# A nanobody against a helical site on a Nitrosomonadales transporter

This site, on a transporter from Nitrosomonadales, posed a problem of mixed chemistry. Its helices presented alanine, valine, leucine and methionine beside glutamate, lysine and glutamine, so a binder had to cover a greasy surface without stranding the polar groups around it. Nobody measured binding: every structure and outcome here came from a computational prediction.

Target sequence (possibly a single domain): MGDIKKTASLPSLEGITLEVIVTRLSESMGWEAMAAVVPVRCFTHDPSIKSSLKFLRRTPWARKKVEQLYLQQAQGSVESDFSYRDRH

Starting nanobody: DVQLQESGGGSVQAGGSLTLSCTASGLIDSIVLMGWYRQAPGKERELIATIFETGRTKYKDSVQGRFIITRDNTGDNTKSTVTLQMNRLKPEDTAVYYCNTFSTRTFTFTWGQGTRVTVSS

Residues are numbered sequentially along each chain, not by an antibody scheme. Mutations always refer to the binder.

## 1. F107E and F109S

Both phenylalanines sat in CDR3. Phe107 lay against the target's Val37, Val38, Lys65, Gln68 and Leu69, and Phe109 against Met29, Leu69 and Gln73. Once F107E and F109S were introduced, the predicted interaction weakened, and neither was kept.

Glu107 formed a salt bridge with the target's Lys65, Ser109 hydrogen-bonded to Gln73, and both kept their backbone hydrogen bonds to Gln72. The new polar contacts apparently could not repay the lost nonpolar packing.

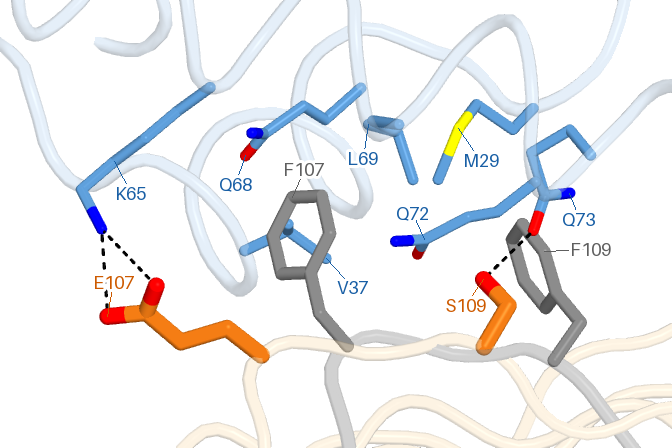
F107E and F109S near the target's Val37, Lys65, Leu69 and Gln73, with old side chains gray, new ones orange and target residues blue. Each close-up shows one of several predicted models, with close polar atoms joined by dashes; the text counts only contacts that most of the models share.

## 2. L33A and F102W

Leu33 in CDR1 touched the target's Ala33, while Phe102 in CDR3 rested on Val37 and Leu69. Relative to the best design so far, L33A with F102W greatly weakened the predicted association and was dropped.

The variant had no reliable placement on the target. Alanine may have left a gap, or tryptophan may have crowded its neighbours.

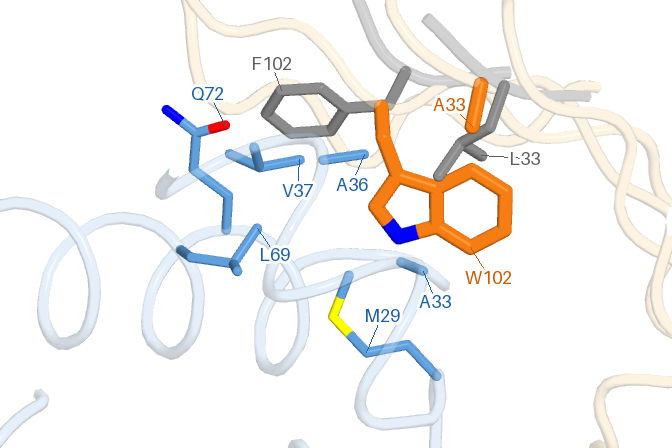
L33A and F102W beside the target's Ala33, Val37 and Leu69.

## 3. F52R and F107W

F52R replaced a CDR2 ring lying across the target's Glu32, Ala33 and Ala36, and F107W enlarged the ring by Val37 and Leu69. This variant was predicted to bind more loosely and was set aside.

The binder shifted. Arg52 lost the target's Ala33 and touched Glu32 without forming a salt bridge, while Trp107 lost Gln68 and Leu69. Neither the added charge nor the added bulk seemed to improve the fit.

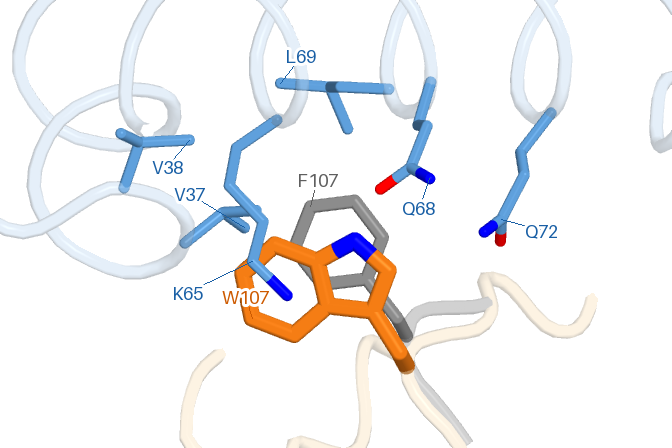
F107W among the target's Val37, Val38, Lys65, Gln68 and Leu69.

## 4. F102S and F109L

F102S and F109L removed two CDR3 rings that met the target's Leu69. Were the binder to take on both, the expected result would be a large loss of binding, so it kept neither.

No dependable complex emerged. Leucine preserved nonpolar character at 109, which made the small, polar serine at 102 the likelier cause.

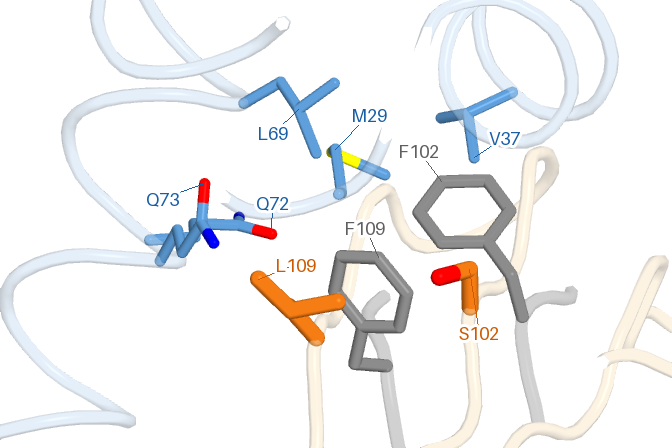
F102S and F109L near the target's Met29, Val37, Leu69 and Gln73.

## 5. F102Y and F107W

F102Y added a hydroxyl and F107W a second ring to CDR3 side chains that both packed against the target's Val37 and Leu69. The prediction placed this pair far below the best design so far, which stood.

The binder's position became uncertain. Both residues remained aromatic, so aromaticity alone appeared insufficient on this patch.

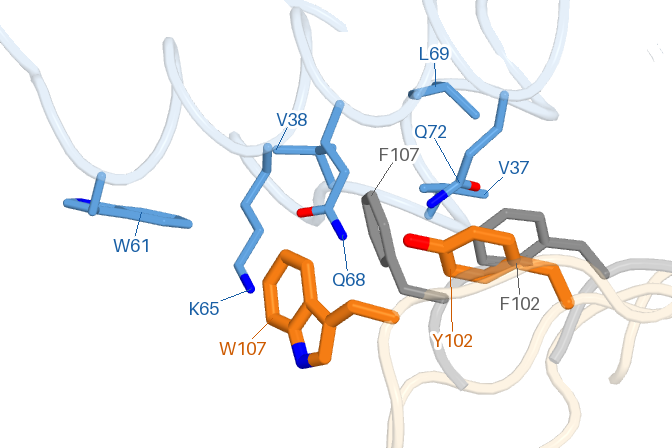
F102Y and F107W near the target's Val37, Trp61, Lys65 and Leu69.

## 6. S103D and T104S

Ser103 and Thr104 in CDR3 had no lasting contact with the target. With S103D and T104S introduced, the predicted interaction persisted essentially unaltered, and the mutations were not adopted.

The replacements also stayed clear of the target, which probably explained why even a new negative charge mattered so little.

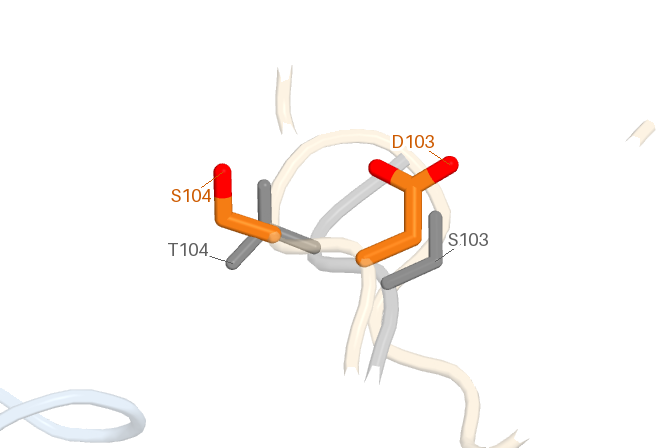
S103D and T104S, with no target residue close enough to draw.

## 7. F52G and F102Y

F52G deleted the side chain covering the target's Glu32, Ala33 and Ala36, while F102Y put a hydroxyl on the ring by Val37 and Leu69. Compared with the best design so far, the pair sharply weakened the modelled association and was discarded.

The model gave no trustworthy arrangement. Glycine could have uncovered the helix and loosened CDR2, but its effect was inseparable from tyrosine's.

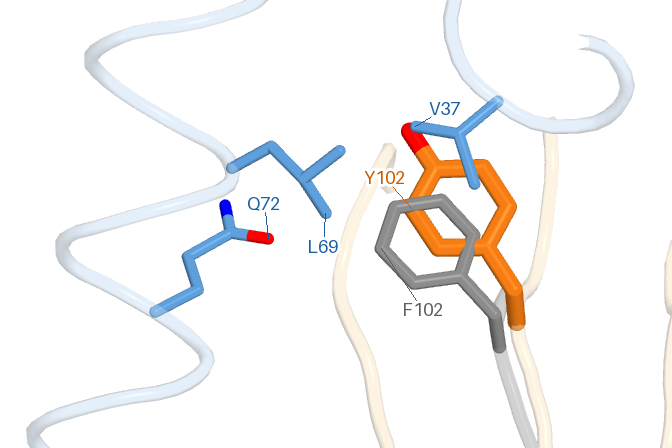
F102Y beside the target's Val37, Leu69 and Gln72.

## 8. V32G and F102I

Val32 in CDR1 touched the target's Ala36, and Phe102 touched Val37 and Leu69. The variant carrying V32G and F102I was predicted to bind much more loosely and went no further.

It could not be positioned with confidence. Isoleucine, though greasy, lacks a ring's flat face and reach, and glycine offered no packing in place of valine. Either might have been responsible.

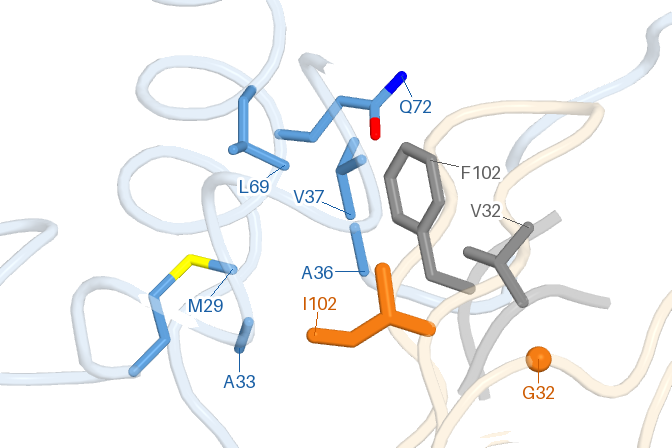
V32G and F102I near the target's Ala36, Val37 and Leu69.

## 9. F102Y and F107N

F102Y and F107N added polarity at both positions lying over the target's Val37 and Leu69. Taking them on would, by prediction, cost binding, so the starting design remained the best so far.

The binder moved, with Tyr102 touching only the target's Val37 and Asn107 keeping only the backbone bond to Gln72. Lost cover of Leu69 was a plausible cause. The contacts did not explain why this fared less badly than the other F102Y pairs.

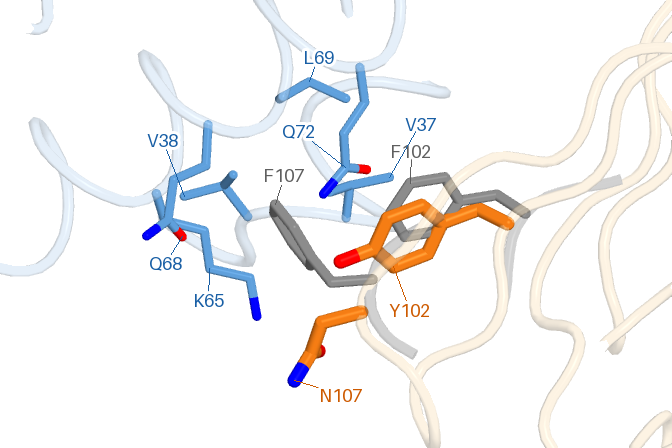
F102Y and F107N near the target's Val37, Val38, Lys65 and Leu69.

## 10. F52Y and F102T

F52Y added a hydroxyl to the ring over the target's Glu32, Ala33 and Ala36, and F102T shortened the side chain on Val37 and Leu69. Modelling put the variant well below the best design so far, and it was rejected.

No credible binding geometry resulted. Threonine, much smaller and more polar than phenylalanine, was the stronger suspect.

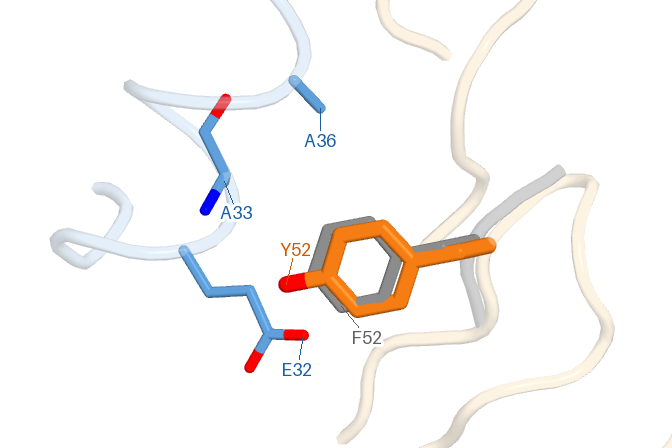
F52Y with the target's Glu32, Ala33 and Ala36.

## 11. T104R and F109V

T104R lengthened a CDR3 residue with no steady target contact, and F109V shrank the one against Met29, Leu69 and Gln73. Once both were in place, the predicted interaction strengthened greatly, and this became the best design so far.

Val109 gave up the ring's packing, leaning on the target's Gln72 and keeping its backbone bond there. The binder's framework residues Tyr37 and Arg45 gained hydrogen bonds to Gln73, the latter to its backbone, and Lys58 in CDR2 formed a salt bridge with Glu32. A smaller residue at 109 may have let the framework approach Gln73, as the Tyr37 bond had also appeared with serine there. Arg104 made no steady contact yet, but neither mutation was tested alone.

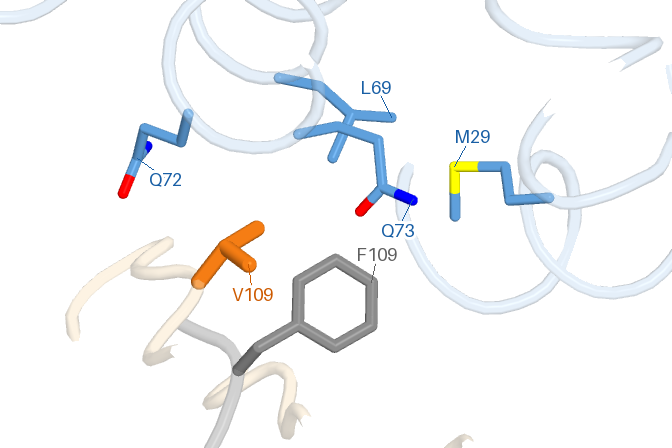
F109V near the target's Met29, Leu69, Gln72 and Gln73.

## 12. V32I and E53D

V32I extended the CDR1 residue on the target's Ala36, while E53D shortened a CDR2 residue that made no regular contact. Relative to the best design so far, the pair strengthened the predicted association and was carried forward with T104R and F109V.

Ile32 reached the target's Val37 as well as Ala36, while Asp53 stayed off the interface. The extra nonpolar packing was the likeliest reason, though not an isolated one. In this design the binder's Arg104 also hydrogen-bonded to the backbone of Ala36.

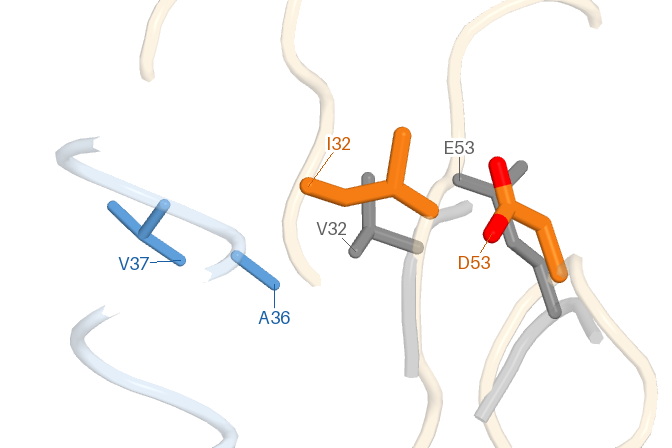
V32I and E53D with the target's Ala36 and Val37.

## 13. I32S and L33F

In CDR1, Ile32 covered the target's Ala36 and Val37, and Leu33 met Ala33. With I32S and L33F, the binder was expected to hold the target more loosely, and neither was retained.

Phe33 spread over the target's Met29, Ala33, Ala36 and Val37, but Ser32 lost contact. The binder's Phe52 and Arg104 both let go of Ala36, and Phe107 left Val38. The larger ring may have gained its contacts at its neighbours' expense.

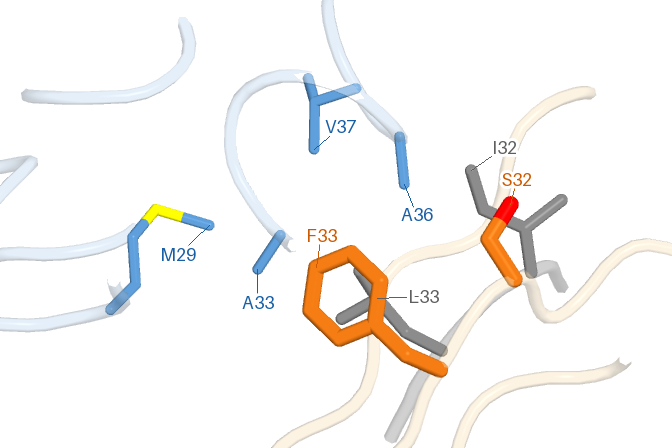
I32S and L33F near the target's Met29, Ala33, Ala36 and Val37.

## 14. F52Y and K58R

In CDR2, Phe52 lay over the target's Glu32, Ala33 and Ala36, and Lys58 paired with Glu32. Adopting F52Y and K58R would leave predicted binding about the same, so the best design so far stood.

Tyr52 preserved the packing and added a hydrogen bond to the backbone of the target's Ala33, and Arg58 preserved the salt bridge, although Ile32 slipped off Val37. This tolerance of tyrosine pointed further toward F102T as the problem in variant 10.

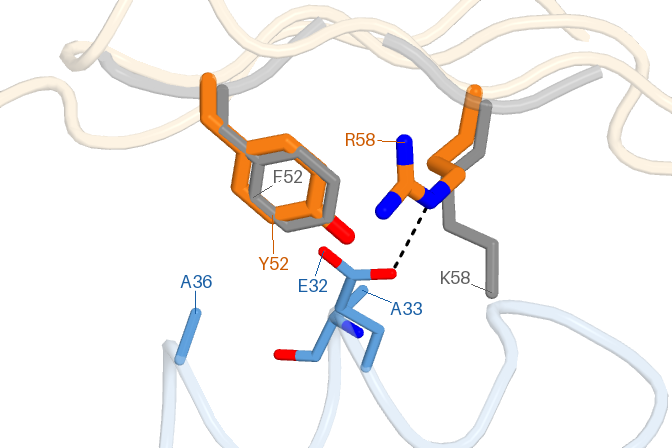
F52Y and K58R beside the target's Glu32, Ala33 and Ala36.

## 15. F102T and F107Y

F102T and F107Y again altered the CDR3 rings sharing the target's Val37 and Leu69. The computed outcome fell far below the best design so far, and both were dropped.

Thr102 touched only the target's Val37. Tyr107 kept Val37, Lys65 and the Gln72 backbone bond but lost Val38, Gln68 and Leu69, while Arg104 lost its bond to Ala36. Uncovering Leu69 probably contributed.

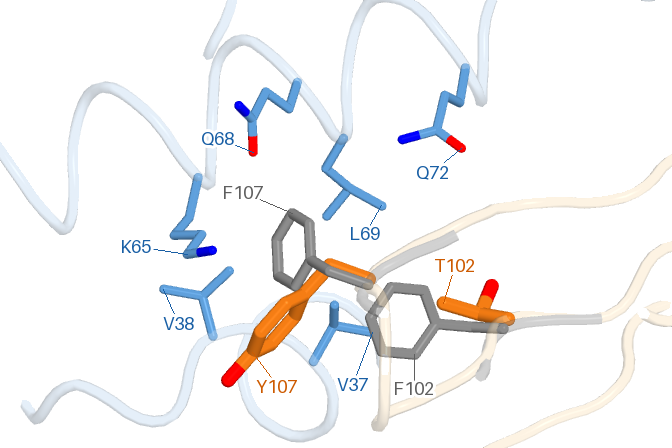
F102T and F107Y near the target's Val37, Val38, Lys65 and Leu69.

## 16. F52W and F102L

F52W enlarged the ring on the target's Glu32, Ala33 and Ala36, and F102L made the residue on Val37 and Leu69 aliphatic. Once they were introduced, the modelled interaction weakened severely, and neither was kept.

No reliable complex was found. Tryptophan may have been too bulky, or leucine a poor match for the ring it replaced.

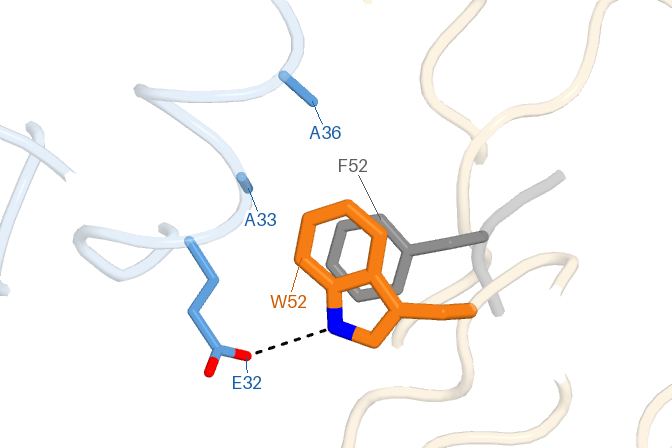
F52W against the target's Glu32, Ala33 and Ala36.

## What this target wanted

The best design overall was variant 12, carrying V32I, E53D, T104R and F109V. It was predicted to bind far better than the starting nanobody, with a confidently modelled interface.

Final sequence: DVQLQESGGGSVQAGGSLTLSCTASGLIDSIILMGWYRQAPGKERELIATIFDTGRTKYKDSVQGRFIITRDNTGDNTKSTVTLQMNRLKPEDTAVYYCNTFSRRTFTVTWGQGTRVTVSS

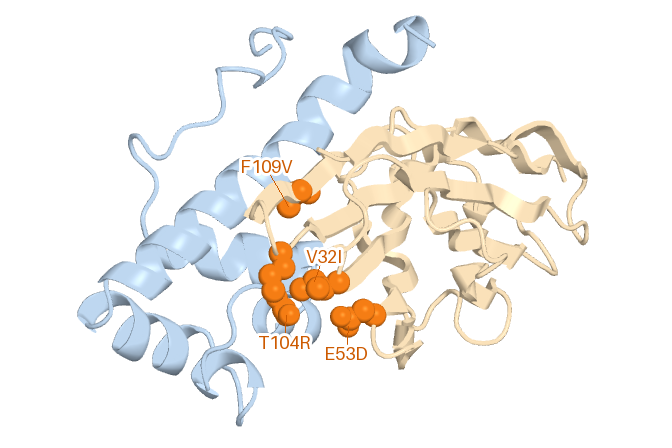
The whole final complex, with the target pale blue, the binder pale orange and side chains that differ from the start as orange spheres.

The predictions favored phenylalanine at binder positions 102 and 107, covering the target's Val37 and Leu69. Every variant that changed either fared worse, although each carried a second mutation. Along the helix bearing Ala33 and Ala36, they favored isoleucine at 32, leucine at 33, and phenylalanine or tyrosine at 52.

Around that nonpolar core, they favored positive side chains at 56 and 58 for the target's Glu32, and a compact valine at 109, paired with arginine at 104. The backbones of 107 and 109 bonded to Gln72, while the framework's Tyr37, Arg45 and Trp111 engaged Gln73.

The predictions argued against trading the core rings for polar, aliphatic or larger side chains, even for a new salt bridge, and against cutting back the CDR1 residues at 32 and 33.